# Nanobody variants modelled against a Colletotrichum DUF7708 domain-containing protein

Target, DUF7708 domain-containing protein: MNPSSQSNAGFQRAATKFKQSISKTLWDQFACDSNSLSSLNIEIKAIQKSHGEKGSLRNMARLGKFIEAMSQFGKVIEVFVNASEFVCFVWGPMKFLLGVAKTHLDTFDKLLDAYDQIGSAIPGHLLHKDMFREHQNLKVILEDYYSDVLQFHAEALKVLGRSR

Starting nanobody, numbered sequentially along the chain: QVQLQESGGGLVQAGGSLRLSCAASGSSLNIPVMGWYRQAPGKEREFVAAIFSDGDTEYADSVKGRFTISRDNAKNTVYLQMNSLKPEDTAVYYCAVIVLGPYTKYYWGQGTQVTVSS

This is the structural model for those sequences.
Amino acid sequence: MNPSSQSNAGFQRAATKFKQSISKTLWDQFACDSNSLSSLNIEIKAIQKSHGEKGSLRNMARLGKFIEAMSQFGKVIEVFVNASEFVCFVWGPMKFLLGVAKTHLDTFDKLLDAYDQIGSAIPGHLLHKDMFREHQNLKVILEDYYSDVLQFHAEALKVLGRSR
Amino acid sequence: QVQLQESGGGLVQAGGSLRLSCAASGSSLNIPVMGWYRQAPGKEREFVAAIFSDGDTEYADSVKGRFTISRDNAKNTVYLQMNSLKPEDTAVYYCAVIVLGPYTKYYWGQGTQVTVSS
């Protein structure tokens, strides 16, 4: 009865809503070209070091949960959202926001807390490789979570991307 | 602002070694990250190694144990010692400098060819 079990309509709707909420100028800055996860990690590590080594260790734990969660999530949904799209909608905005926030230490700390909460909120059983064999409707749950992540980025970009 | 000049590439047989150098000019400030990327024909540029101003390093899994990155902060120069070279290492190697600001900026050298023959 399902014409395509590989339909990405919900993921596409989330992506479209996000893209409509940001300016083309910001979109062009997300480095949507494929960067390896290693490059992203280098940039994040550089930002953390710019805040000083004592502070950077406490900050890494909060960001680490999000990075691990999104790496697993990206692999789980890769048949619906390829790696380049995931960079554009997840890694690119995160990298941009952290870069902008680094000049505002209180904002940077709040951003790391938000990412920690988002990474901790993902349903843990959905990050395991066998979940697509368990439930057909888990796709809808994954679509909703993806939409929530993108909505967070859209809201954060509205505050941080327009204020300088 | 920052200009990069690579040197040390060339042709070498498998199992051999090369040492790449890259001098950064145009800035008197400490550069937070220097590194190397490479690009084989028809493929995307990929990360090889990076070194931070405090001496911390990162390597791609494909080169760990074979390549060593180092830097001389006084000369703003980064080095890549490449040992146990394989034909798969054949690529144009690009020096990179990463500068943090409101947006991360990459500065790239023109590249140096490394060719590893059978």

All structures and effects described here were computed, and none was measured experimentally.

Variant 1. The N30S+I98V+L100K variant showed greatly reduced predicted binding relative to the starting nanobody, which served as the first reference. No reliable complex was obtained. In the reference, binder N30 (CDR1) had no persistent contact, while in CDR3 I98 grazed target I42 and L100 packed against target A46. A charged lysine may have suited that nonpolar contact poorly.

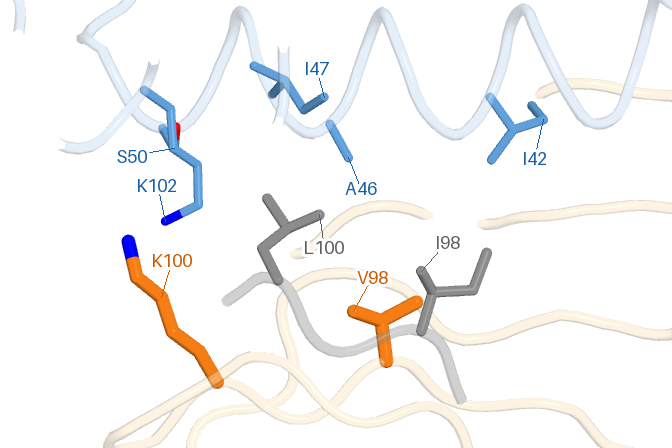
L100K and I98V overlaid on the reference pose near target I42, A46 and K102, with old side chains gray, new ones orange and target residues blue. In every panel, a dashed line is a polar contact in that particular model; the text counts only contacts that most of the models share.

Variant 2. D54T+P102E+Y106R may well bind far less tightly than the reference, as its placement on the target was uncertain. Binder D54 (CDR2) had formed a salt bridge with target K49, and Y106 (CDR3) had packed against and hydrogen-bonded to target E43; binder P102 had no stable contact. Threonine could not supply the lost charge, one possible cause.

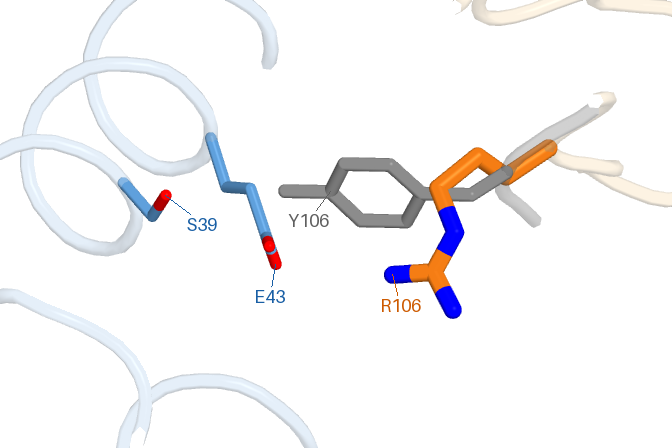
Y106R overlaid on the reference pose beside target S39 and E43.

Variant 3. V33W+F52L+T104K sharply weakened predicted affinity and left the binding mode undefined. Binder V33 (CDR1) had rested on target I42, F52 (CDR2) on target I42, K45, A46 and K49, and T104 (CDR3) on target E43. Tryptophan may have crowded I42, and leucine offered less surface than the phenyl ring.

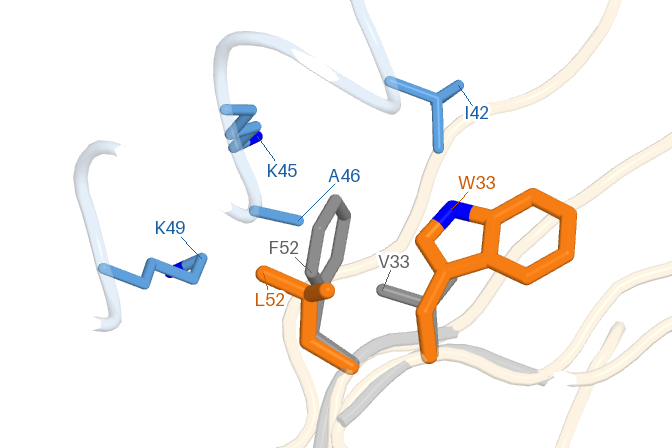
F52L and V33W overlaid on the reference pose at target I42, K45, A46 and K49.

Variant 4. As a variant of the reference, V33I+F52L+L100Y was predicted to be a much weaker binder. It did not dock convincingly, although all the new side chains could in principle pack against the helical surface around target I42 and A46. The recurrence of F52L cast suspicion on loss of that ring without isolating it.

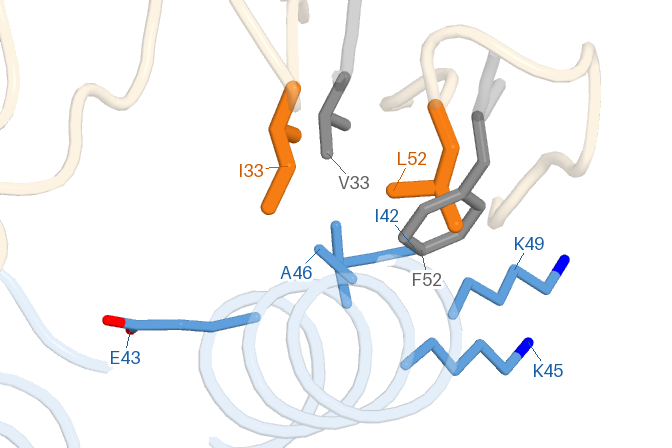
F52L and V33I near target I42, K45, A46 and K49.

Variant 5. The V33L+A50F+L100F variant showed much poorer modelled binding, with no dependable pose. Binder V33 and A50 (CDR2) had both packed against target I42, and binder L100 against target A46. Enlarging these side chains together may have left too little room for the target helix.

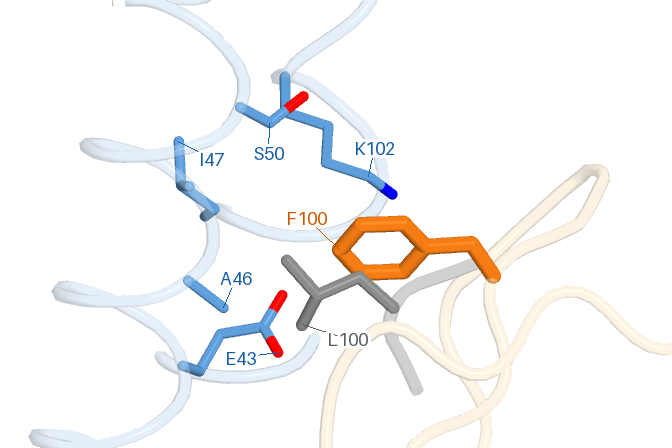
L100F near target E43, A46, I47 and K102.

Variant 6. F52W+Y103D+T104S may well bind much more weakly than the reference. The model found no convincing arrangement. The mutations enlarged the binder ring lying along target K45 and K49, removed the CDR3 tyrosine that packed on target Q29, and trimmed the threonine against target E43. Any of these could have disturbed the fit.

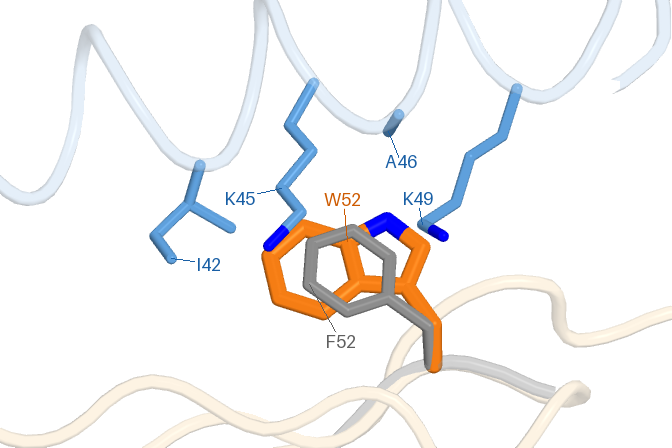
F52W overlaid on the reference pose at target I42, K45, A46 and K49.

Variant 7. F52L+T104L+Y106Q greatly lowered predicted affinity, and the complex could not be modelled with confidence. Besides again removing the binder's F52 ring, it changed both CDR3 residues that met target E43. Leucine may have been a poor neighbour for that carboxylate, and glutamine lacked the tyrosine's packing face.

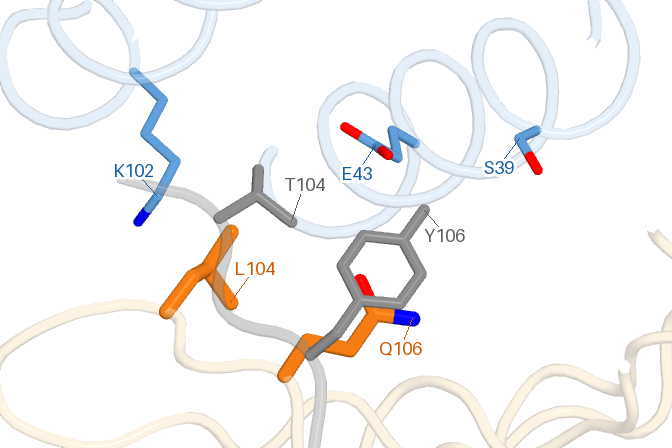
Y106Q and T104L overlaid on the reference pose near target S39, E43 and K102.

Variant 8. F52W+D54N+E58D was computed to be a far weaker binder, without a settled pose. In CDR2, binder D54 had paired with target K49, while E58 had paired with target K45 and packed on I42. Neutralising one acid and shortening the other plausibly weakened this charge pairing, although F52W could also have been responsible.

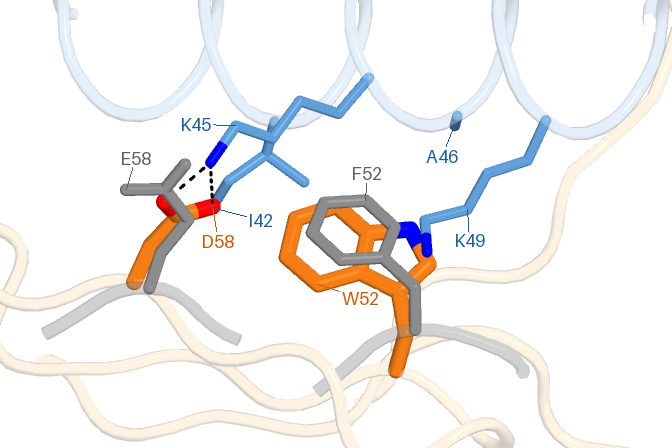
F52W and E58D near target I42, K45 and K49.

Variant 9. The L100F variant showed improved predicted binding and became the reference. Where leucine had packed only on target A46, the phenyl ring covered target I42, E43 and A46, suggesting that this surface rewarded a broad nonpolar side chain. Binder I98 gained packing on target I42, and hydrogen bonds formed from binder T104 to target E43 and from binder T57, through backbone, to target K45. Binder A50 and F52 lost their packing on I42, and framework Y37 its hydrogen bond to target S39. By inference, the loss in variant 5 involved V33L, A50F or both.

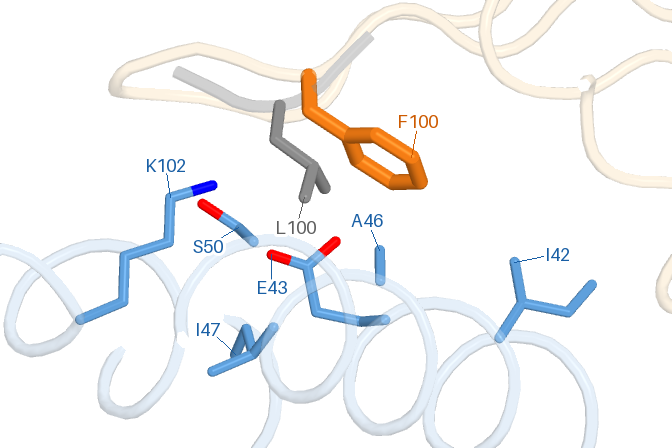
L100F against target I42, E43 and A46.

Variant 10. D54W+I98M+F100N may well bind far less tightly than the new reference. No trustworthy pose emerged. The mutations removed the binder's salt bridge to target K49, altered its packing on target I42, and replaced the newly introduced ring with a small polar amide that probably could not cover the same surface.

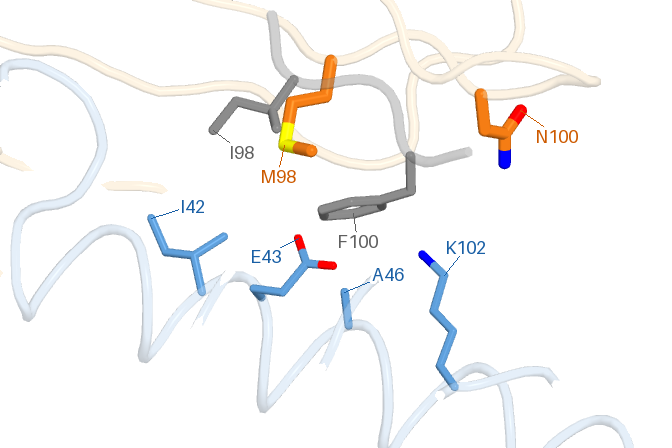
F100N and I98M overlaid on the reference pose near target I42, E43 and A46.

Variant 11. I98L+P102D+T104D improved predicted affinity, and all three mutations were carried forward. Binder L98 packed on target E43 instead of I42. Binder D102 only brushed target G99, V100 and R164, much as the proline had brushed V100. Binder D104 gave up the threonine's hydrogen bond to target E43 but packed on target E43, G99 and K102 and formed a salt bridge with that lysine. This pairing may have outweighed repulsion from nearby E43, although no mutation was tested separately. Elsewhere, binder F52 and E58 packed on target I42 and D54 on K49, while the T57 hydrogen bond and E58 packing at target K45 were lost.

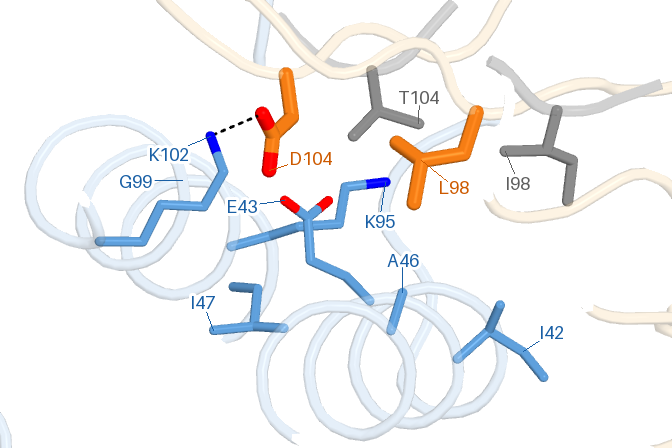
T104D and I98L near target I42, E43, G99 and K102.

Variant 12. S28T+Y103S+Y106T was predicted to bind about as well as the reference, which was retained. Binder position 28 (CDR1) had no lasting contact with either side chain. Binder Y103 had by now packed on target F96 and R164, whereas serine merely skimmed target G99 and V100. Binder position 106 exchanged packing on target S39 for a hydrogen bond to K95, and binder G101 gained a backbone hydrogen bond to target K102. The polar gains may have offset the lost aromatic packing.

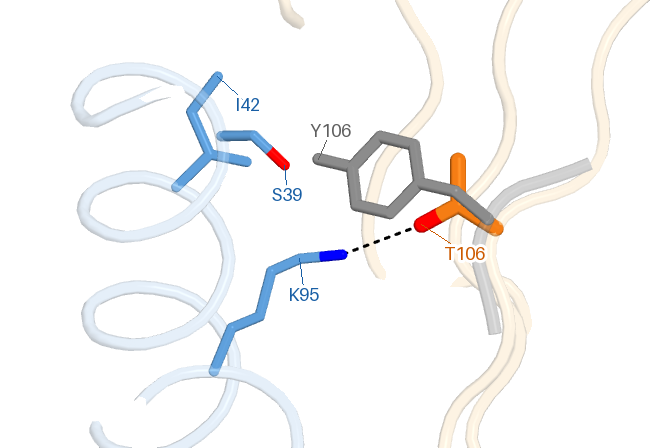
Y106T near target S39, I42 and K95.

Variant 13. The L98H+F100D+G101W variant showed greatly reduced predicted binding, and its pose shifted. Binder L98 had packed on target E43, and F100 on target A46, I47 and K102; neither replacement kept a stable contact. Binder W101 packed on target A46 and S50 and made a backbone hydrogen bond to K102, which the glycine had only grazed. However, binder V33 lost its packing on target I42, and D104 lost its E43 packing and K102 salt bridge. The new ring apparently could not compensate.

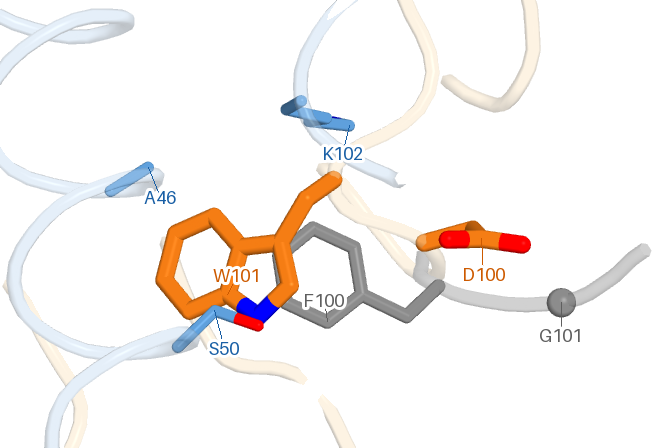
G101W and F100D near target A46, S50 and K102, with the previous binder overlaid on the new pose.

Variant 14. V33L+D54W+Y103D may well bind much less tightly than the reference, and its orientation was unresolved. It enlarged the binder side chain on target I42, removed the acid paired with target K49, and removed the ring on target F96 and R164. Because variant 12 had tolerated loss of that ring, the first two changes were likelier causes, though aspartate need not behave like serine.

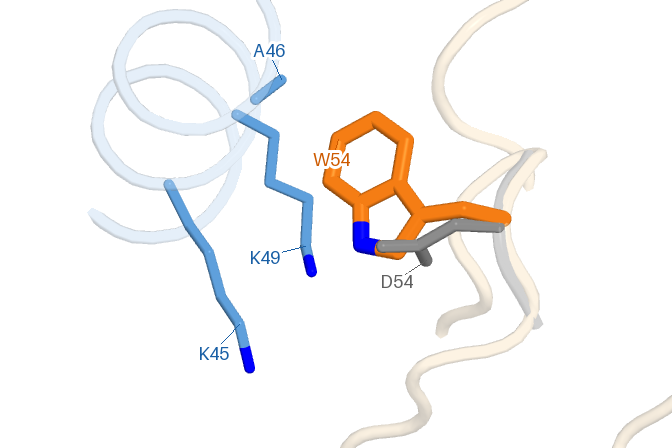
D54W overlaid on the reference pose beside target K45, A46 and K49.

Variant 15. L98I+G101Y+Y106F strongly weakened predicted affinity, yielding no credible complex. Binder L98 had packed on target E43 and Y106 on target S39, and both substitutions were conservative. As in variant 13, a large ring replaced binder G101 beside target K102, so CDR3 may have needed glycine's small size or flexibility there.

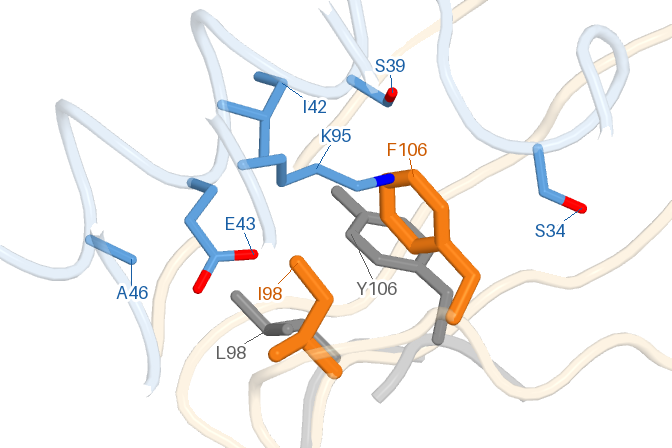
Y106F and L98I overlaid on the reference pose near target S39, I42 and E43.

Variant 16. D54E+D56E+D104W was modelled as a far weaker binder and could not be placed reliably. Binder D54 had paired with target K49, and D56 (CDR2) with both K45 and K49. Glutamates preserved the charge but may have been too long, while tryptophan at binder position 104 could not form the salt bridge to target K102.

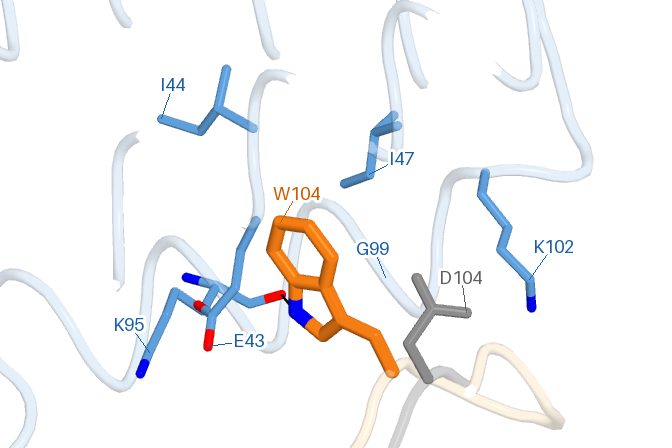
D104W near target E43, K95, G99 and K102.

Variant 17. The S53R+Y103S+Y106T variant showed improved predicted binding and became the reference. Binder S103 only brushed target F96 and V100, and T106 only brushed target K95, in place of the tyrosines' packing. Binder G101 again gained a backbone hydrogen bond to target K102, while E58 lost its packing on target I42. The sequence differed from variant 12 only in carrying S53R rather than S28T, yet binder position 53 (CDR2) made no steady contact before or after. The contacts therefore did not explain the gain.

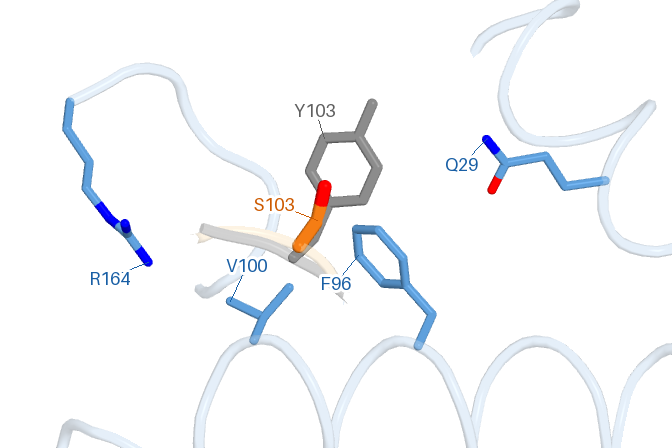
Y103S near target Q29, F96, V100 and R164.

Variant 17 was the best design overall, with a confidently modelled interface and far better predicted binding than the starting nanobody. It carried S53R+I98L+L100F+P102D+Y103S+T104D+Y106T.

Final sequence: QVQLQESGGGLVQAGGSLRLSCAASGSSLNIPVMGWYRQAPGKEREFVAAIFRDGDTEYADSVKGRFTISRDNAKNTVYLQMNSLKPEDTAVYYCAVLVFGDSDKTYWGQGTQVTVSS

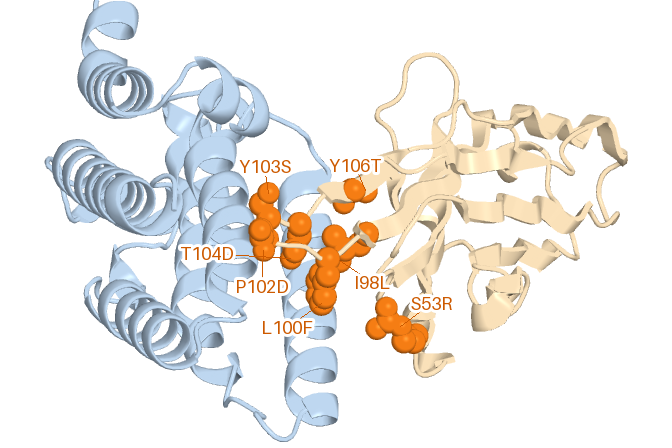
The final complex, with the target pale blue, the binder pale orange and side chains differing from the start shown as orange spheres.

The predictions favored a binder that covered the helical surface around target I42, A46 and I47 with nonpolar side chains and met the neighbouring lysines with acids. Phenylalanine at binder position 100 was the only gain isolated by a single mutation, and it finally packed on target A46, I47 and K102. Binder V33 and framework F47 covered target I42, P32 met A46, F52 lay along K45, A46 and K49, and L98 packed on E43. Binder D54, D56 and E58 paired with target K45 and K49, while D104 and the G101 backbone engaged target K102. Framework Y37 and R45 contacted target N35. Small polar residues sufficed at binder positions 103 and 106.

The predictions disfavored variants that enlarged binder V33, A50 or G101, replaced F52, altered the CDR2 acids, or put a polar or charged side chain at position 100. Each of these changes came with other mutations, so they are cautions rather than individually established effects.